# Minibinder mutants at the surface of Imm1

The target is the immunity protein Imm1 from Stenotrophomonas.

Target sequence: MELDVNGQRVAATTPAQVGEALARANTLPAFELWATAPTGATLCMLRNGAHAWLMYIPVEGDAGVRSCGDATRIGSADYVLGNGQVDTYPLSWCVAVEQCLSAVSAFLHSGGDRPESIVWLAS

Starting binder, the first reference: MKSPRELFREFRELVAAAGDDVEALDEIARAYAERLAELGRQGSLSADMMRLVADRYGENEIARRRARQ

Co-folded model of the target and the binder:
């Protein structure tokens, strides 16, 4: 399993390392997180303050799916990527930060399974 | 007009055709990112997600091709 936060590779081989890495990432006000399984399955979390959402790519080259929170929410939130670029995504994609972090942990512990706690939709 | 998903499919085809030419891959990735950024400026909400996916895919392909050299 590979994990990077804002472009920096972090250790994520053991459960303790996963817990430490996610706790450290959670001290950042905004971050772009990428987790990659040996099979090529990939999970991304974007976080800015209280706003977060997830993207799951089942195999390399797939277009992926995104999280869905409250589908009735209107509007968007900004996210700051690791390189400083600002992206804007719908609020309806947002899932609570703690639920996103739990999903990242589940992905890492399962060796790349799509987290079942998240509702996934194509974009 | 092509959708962001159609543009991503084209991008993957161009990446495959470039072989181990890392400089061509960089140029393809920049051109593709600009096409999706323009769609995002025009209000396509999915274009920024596709650009994020494509940027990661391109970076991974470049790294893999360099490792094969």
């Amino acid at each position: 399993m590979e994990l990077d936060v804002n472009g920096q590779r972090v250790a994520a081989t053991t459960p303790a390392q996963v817990g430490e890495a996610l706790a450290r990432a959670n001290t950042l006000p905004a971050f772009e997180l990428w987790a990659t399984a040996p099979t090529g399955a990939t999970l991304c979390m974007l976080r800015n303050g209280a706003h977060a959402w997830l993207m799951y790519i089942p195999v390399e080259g797939d277009a992926g799916v995104r999280s869905c929170g409250d589908a009735t929410r209107i509007g968007s939130a900004d996210y700051v990527l690791g390189n400083g670029q600002v992206d804007t995504y719908p609020l309806s994609w947002c899932v609570a930060v703690e639920q996103c972090l739990s999903a990242v942990s589940a992905f890492l512990h399962s060796g790349g399974d799509r987290p079942e706690s998240i509702v996934w939709l194509a974009s | 007009m092509k959708s962001p998903r159609e543009l991503f499919r084209e991008f993957r085809e161009l990446v495959a055709a470039a072989g181990d030419d890392v400089e061509a891959l960089d140029e393809i990735a920049r051109a593709y990112a600009e096409r999706l950024a323009e769609l995002g400026r025009q209000g396509s909400l999915s274009a920024d997600m596709m650009r994020l996916v494509a940027d990661r895919y391109g970076e991974n392909e470049i790294a893999r091709r360099r490792a094969r050299q």

Every structure and effect described here comes from computational prediction, not from measurement.

## Helix 3 and its surroundings

The binder's S46 rests on target S123, its D48 touches target Y89 near D87, and its E61 lies close to target E60. Would S46E+D48P+E61Q strengthen the binder's grip?

Prediction: Yes, greatly, and this mutant becomes the reference. P48 keeps the packing and backbone hydrogen bond with target Y89, while E46 and Q61 only graze the target. Binder R51 loses its salt bridge to target D87. Removing two acids from beside target acids probably relieves repulsion, though no single mutation can be credited.

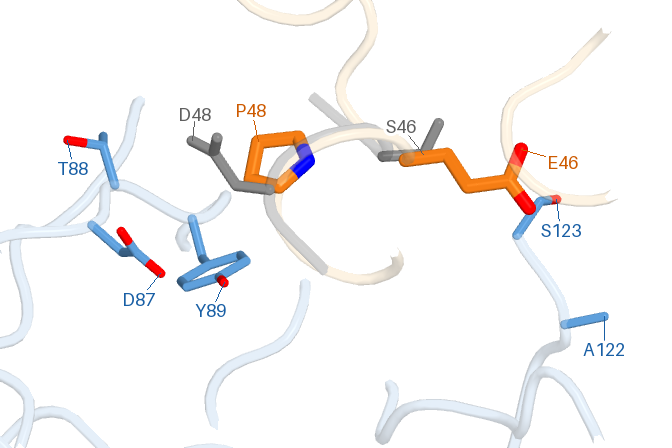
D48P and S46E near target D87, Y89 and S123, with old side chains gray, new ones orange and target residues blue. The close-ups each come from a single predicted structure, whose polar contacts are dashed; the text follows the consensus of the predictions, so the two can differ.

Binder P48 sits on target Y89, L52 on target W34, L46 and M55, and Y57 on target E60 and G61. How would you characterise binding after P48Q+L52W+Y57M?

Prediction: Severely impaired, so the reference stays. No reliable bound structure emerges. Tryptophan may be too large for the leucine's hydrophobic site, but the other mutations could also be responsible.

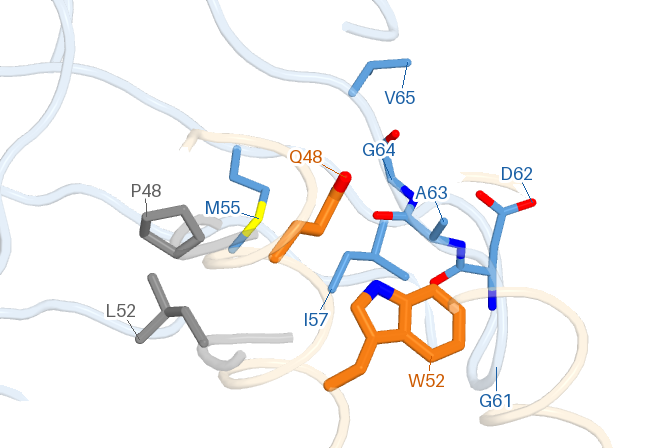
L52W and P48Q laid onto the reference pose, with target M55, I57 and G61 to V65.

In a binder loop, L45 touches target P90. On helix 3, R51 grazes target Q85 and V53 lies against target M55 and I57. What does L45R+R51V+V53M do to the interaction?

Prediction: It loosens it sharply, and the mutant is dropped. The binder cannot be placed with confidence, so crowding by the longer methionine at 53 is only one possible cause.

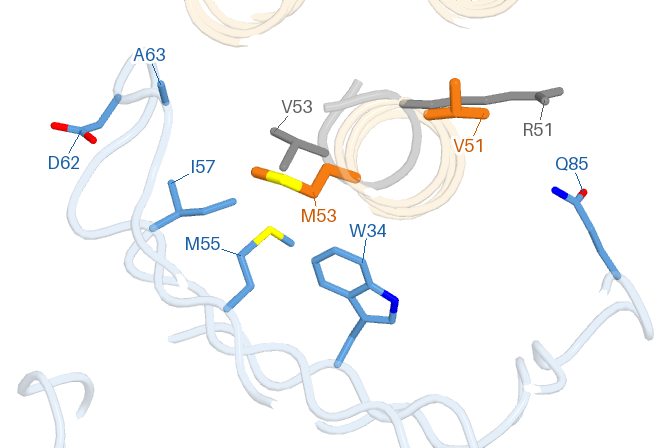
V53M and R51V with target W34, M55, I57 and Q85.

Binder R12, on helix 1, hydrogen-bonds to the backbone of target G61. L45 meets target P90, and R56 pairs with target D4 while leaning on W34. Does R12I+L45V+R56P bind more or less avidly than the reference?

Prediction: Far less avidly, and the reference stands. The bound arrangement is uncertain. Neither arginine's replacement can make its polar contact, and proline in the middle of helix 3 probably distorts the backbone.

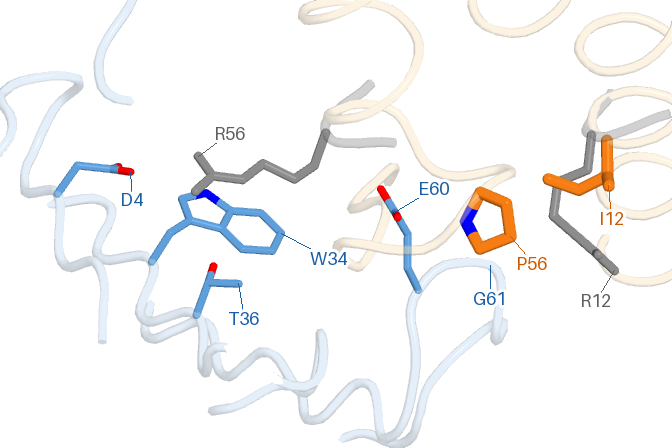
R56P and R12I laid onto the reference pose, with target D4, W34 and G61.

Binder Y57 covers E60 and G61 in a target loop, and Q61 just reaches target E60. Is binding up, down or flat after Y57D+Q61M?

Prediction: Far down, so neither mutation is kept. There is no trustworthy pose to inspect, but aspartate plausibly both gives up the ring's packing and repels target E60.

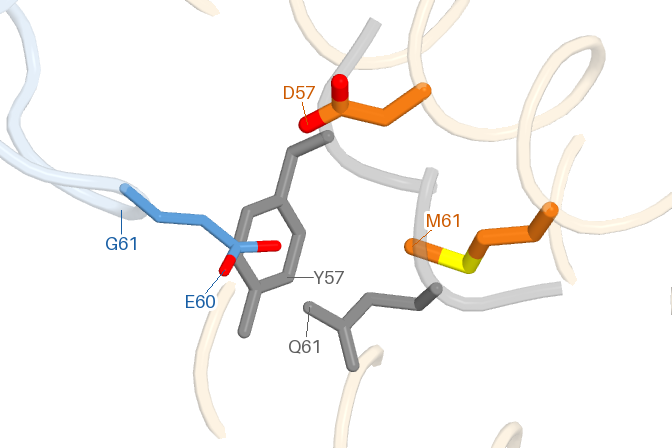
Y57D and Q61M beside target E60 and G61.

Binder L25, on helix 2, has no consistent target contact, and R51 only brushes target Q85. Would L25I+R51H strengthen the grip?

Prediction: Yes, and this is the new reference. Neither new residue touches the target steadily. Elsewhere, binder R56 gains a hydrogen bond to target T36, and Q61 gains one to target E60. The effect may be indirect, and the contacts do not reveal which mutation causes it.

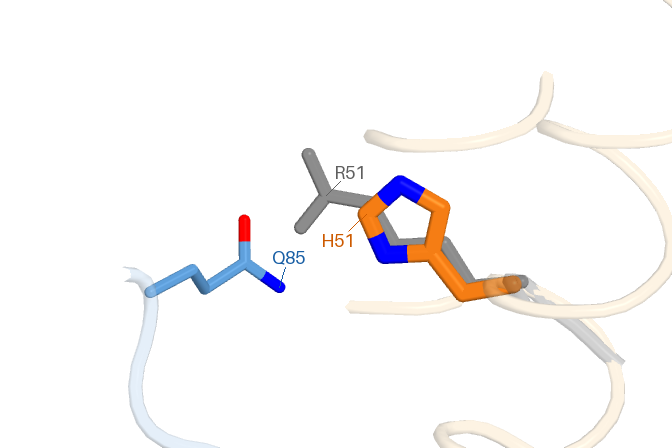
R51H near target Q85.

Binder M49 nestles among target W53, M55, V65, R66 and W93. R56 engages target D4, W34 and T36, and N60 skims target E60. What is the binding outcome of M49Q+R56K+N60D?

Prediction: Impaired binding, leaving the reference in place. Q49 hydrogen-bonds to target S123 and the A63 backbone but loses V65 and R66. K56 retains only target W34, and D60 puts negative charge beside target E60. The new hydrogen bonds apparently cannot offset the lost packing, lost salt bridge and added repulsion together.

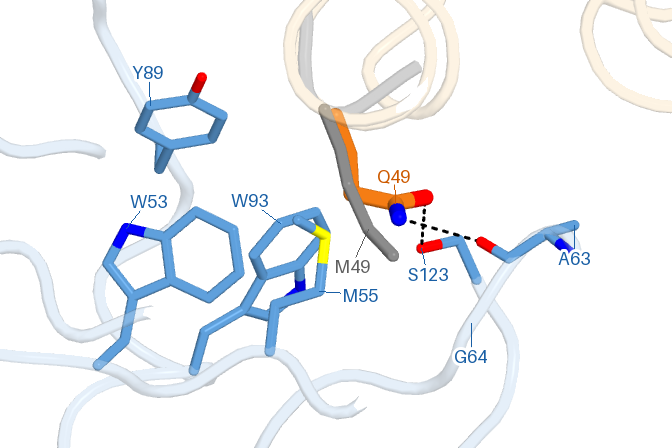
M49Q among target W53, M55, A63, W93 and S123.

## Helices 1 and 3 along the target's acidic loop

On binder helix 1, R5 touches target A63 and A122 and hydrogen-bonds to the G64 backbone. F8 lies over target G61 and A63. What does R5H+F8V do to the interaction?

Prediction: It loosens it, and the mutant is set aside. H5 scarcely reaches target A63, and V8 scarcely reaches target G61. Other contacts shift: binder R12 gains a salt bridge to target D62, while R56 and Q61 lose their new hydrogen bonds. The shorter side chains probably cover this loop less well.

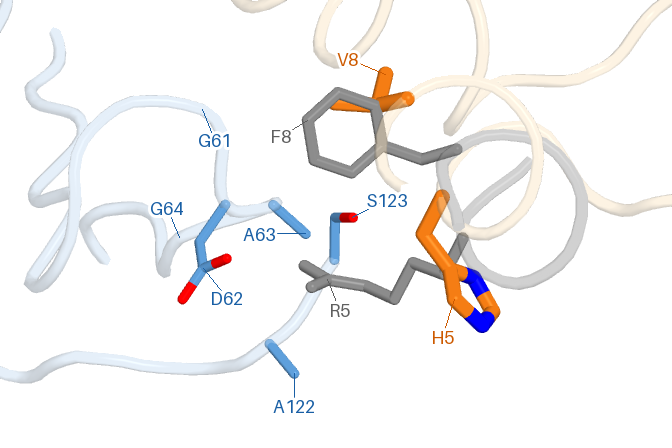
R5H and F8V with target G61 to G64, A122 and S123.

The ring of binder F8 contacts target G61 and A63 without any hydrogen bond. Does F8Y bind more or less avidly than the reference?

Prediction: More avidly, and it takes over as the reference. Y8 keeps both contacts and hydrogen-bonds to the target G61 backbone, although binder R56 loses its bond to target T36. The hydroxyl likely helps by adding a polar anchor without sacrificing the ring's packing.

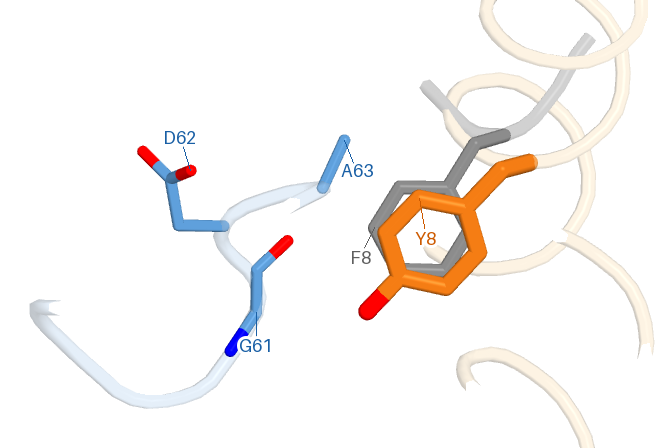
F8Y against target G61, D62 and A63.

On helix 3, binder R56 forms a salt bridge with target D4 and rests on W34, while N60 lightly touches target E60. Up, down or flat: binding after R56A+N60E?

Prediction: Steeply down, so the reference is retained. A56 loses the salt bridge and hardly meets target W34, and the new glutamate sits near the target's own E60. Both changes look electrostatically unfavorable, and this mutant cannot separate them.

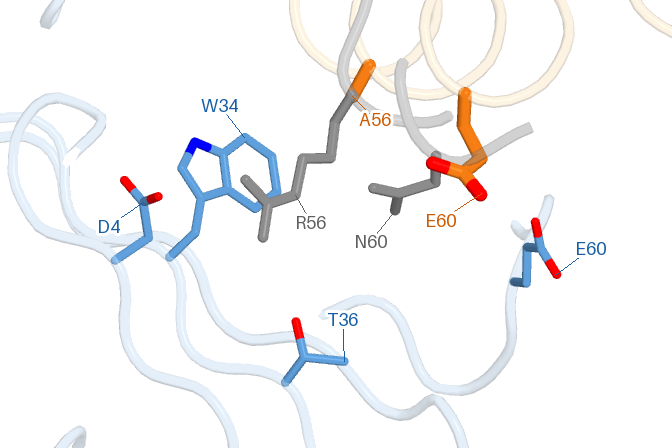
R56A and N60E with target D4, W34, T36 and E60.

Binder R5 now lies against target A63 and A122 and hydrogen-bonds to the backbones of target G64 and A122. Would R5A strengthen the grip?

Prediction: No, it weakens it, and R5 stays. A5 makes no lasting contact, and binder Y8 and Q61 lose their hydrogen bonds to the target loop. Added contacts with target S123 and T36 do not compensate, suggesting that arginine's reach helps seat helix 1.

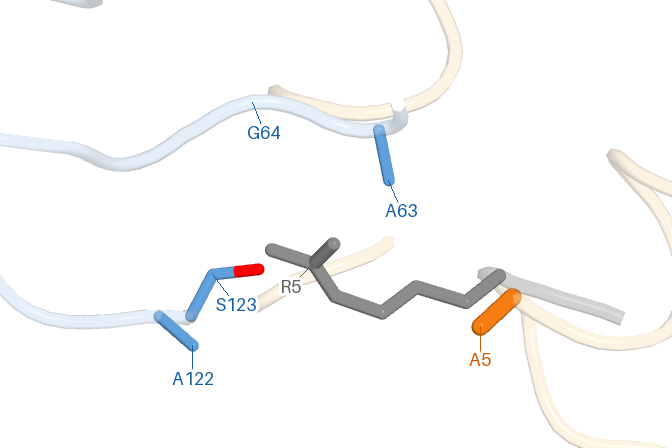
R5A near target A63, G64, A122 and S123.

Binder R5 spans target A63, G64 and A122, while Q61 hydrogen-bonds to target E60. How would you characterise binding after R5I+Q61R?

Prediction: Greatly impaired, and neither is carried forward. I5 touches target A63, but its side chain cannot hydrogen-bond. R61 finds no steady partner, despite a charge opposite to that of target E60. Lost hydrogen bonds at both positions may contribute.

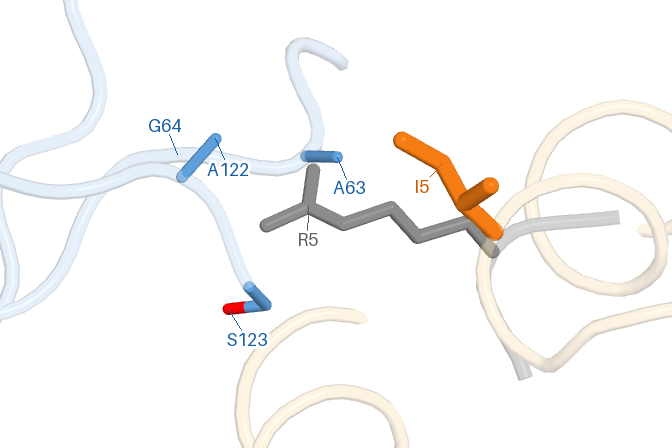
R5I with target A63, G64, A122 and S123.

## The charged and hydrophobic faces of helix 3

Binder R64 forms a salt bridge with target E60. What does R64K do to the interaction?

Prediction: Nothing notable. The interaction holds and the reference is unchanged. K64 makes the same salt bridge, suggesting that either long, positive side chain serves here.

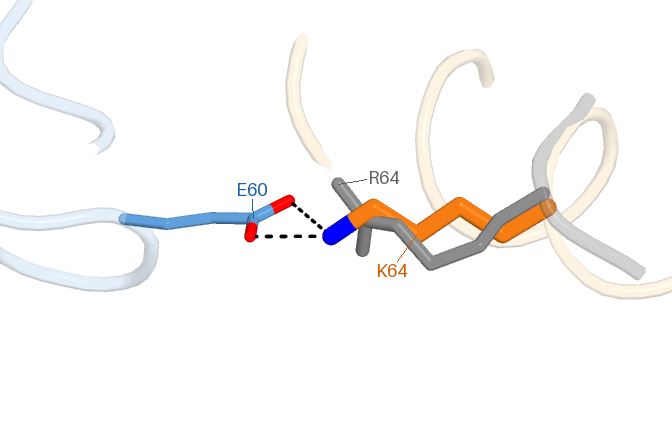
R64K beside target E60.

Binder R56 pairs with target D4 and lies along target W34. Does R56A alone bind more or less avidly than the reference?

Prediction: Much less avidly, so R56 remains. A56 still touches target W34, but the salt bridge is gone, and binder L45 leaves target P90. This points to the D4 pairing as important, consistent with the earlier lysine mutant, which also lacks it.

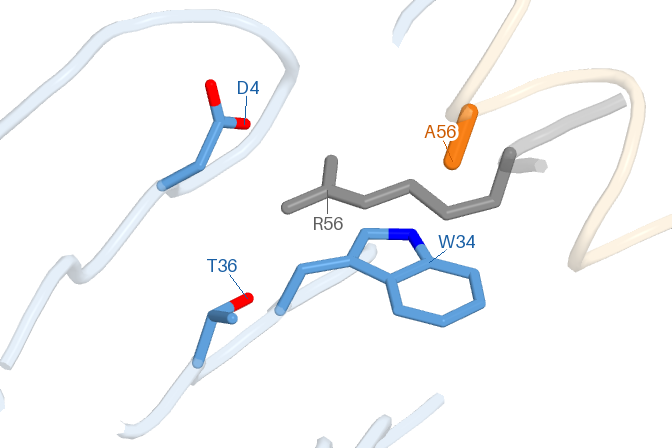
R56A with target D4, W34 and T36.

Binder H51 makes only glancing contact with target Q85, and R64 pairs with target E60. Is binding up, down or flat after H51R+R64K?

Prediction: Up, and both mutations enter the reference. R51 forms a salt bridge with target D87 and K64 keeps the one with target E60, though binder R5 loses its hydrogen bonds to the target backbone. Since R64K alone changes little, H51R is the likely cause. The earlier gain with R51H need not conflict: it comes together with L25I, and replaces an arginine that is not paired with D87.

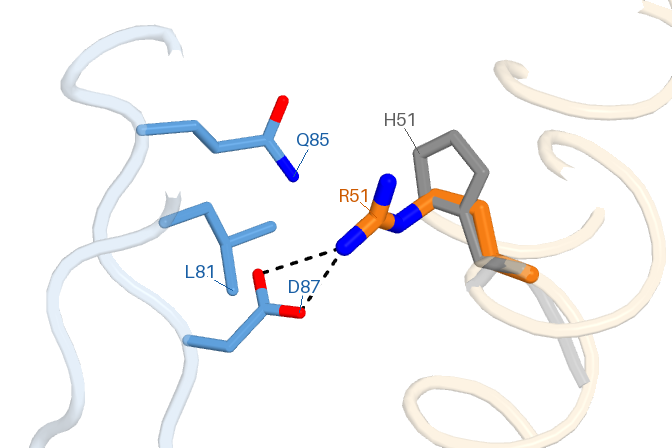
H51R near target L81, Q85 and D87.

Binder P48 contacts target Y89, V53 fits against target M55 and I57, and R56 holds target D4 and W34. Would P48W+V53T+R56A strengthen the grip?

Prediction: No, it weakens it severely, and the reference stands. No dependable pose is found. R56A is already costly alone, so whether bulk at 48 or polarity at 53 adds harm is unresolved.

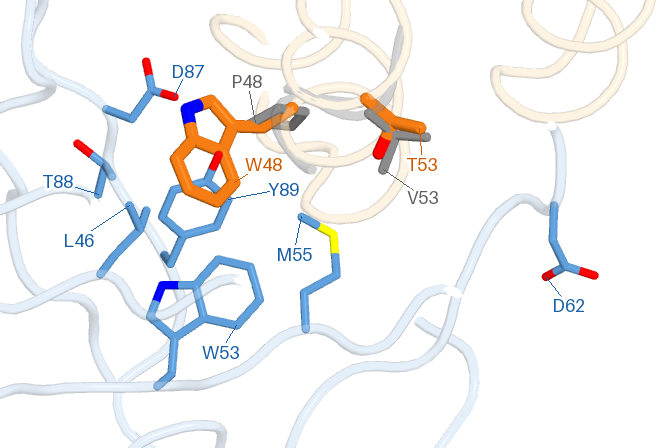
P48W and V53T laid onto the reference pose, with target L46, W53, M55 and Y89.

## The whole interface

The best design carries F8Y+L25I+S46E+D48P+E61Q+R64K, with position 51 back at arginine. It has a confidently modelled interface and is predicted to bind far better than the start.

Final binder: MKSPRELYREFRELVAAAGDDVEAIDEIARAYAERLAELGRQGSLEAPMMRLVADRYGENQIAKRRARQ

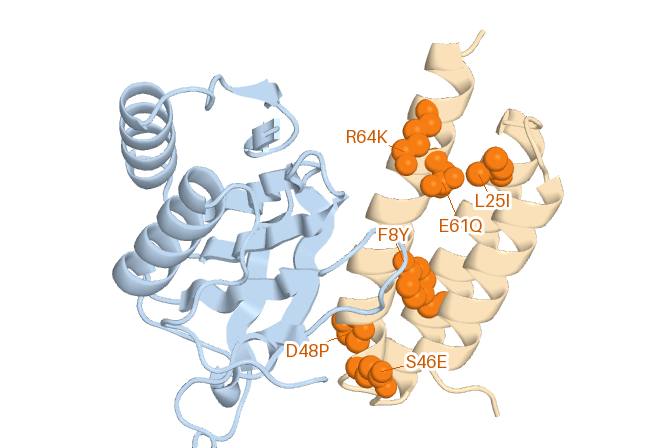
The final complex, with the target pale blue, the binder pale orange and side chains that differ from the start as orange spheres.

The predictions favor a hydrophobic centre on binder helix 3, where M49, L52 and V53 cover the target patch around W34, M55 and W93. Beside it, P48 meets target Y89. Positive side chains meet the surrounding acids: arginine at 56 for target D4 has the clearest support, followed by arginine at 51 for target D87, while lysine or arginine at 64 suits target E60.

Along the target loop from E60 to G64, they favor side chains that pack and hydrogen-bond, notably tyrosine at binder position 8 and arginine at 5, although the latter's bonds vary between models. Binder R12, Y57 and Q61 also line this loop.

The predictions argue against shortening binder R5 or R56 to alanine. Less firmly, because these mutations come in groups, they disfavor acids near target E60 or D87, proline in the middle of helix 3, and bulkier or more polar residues in the hydrophobic centre.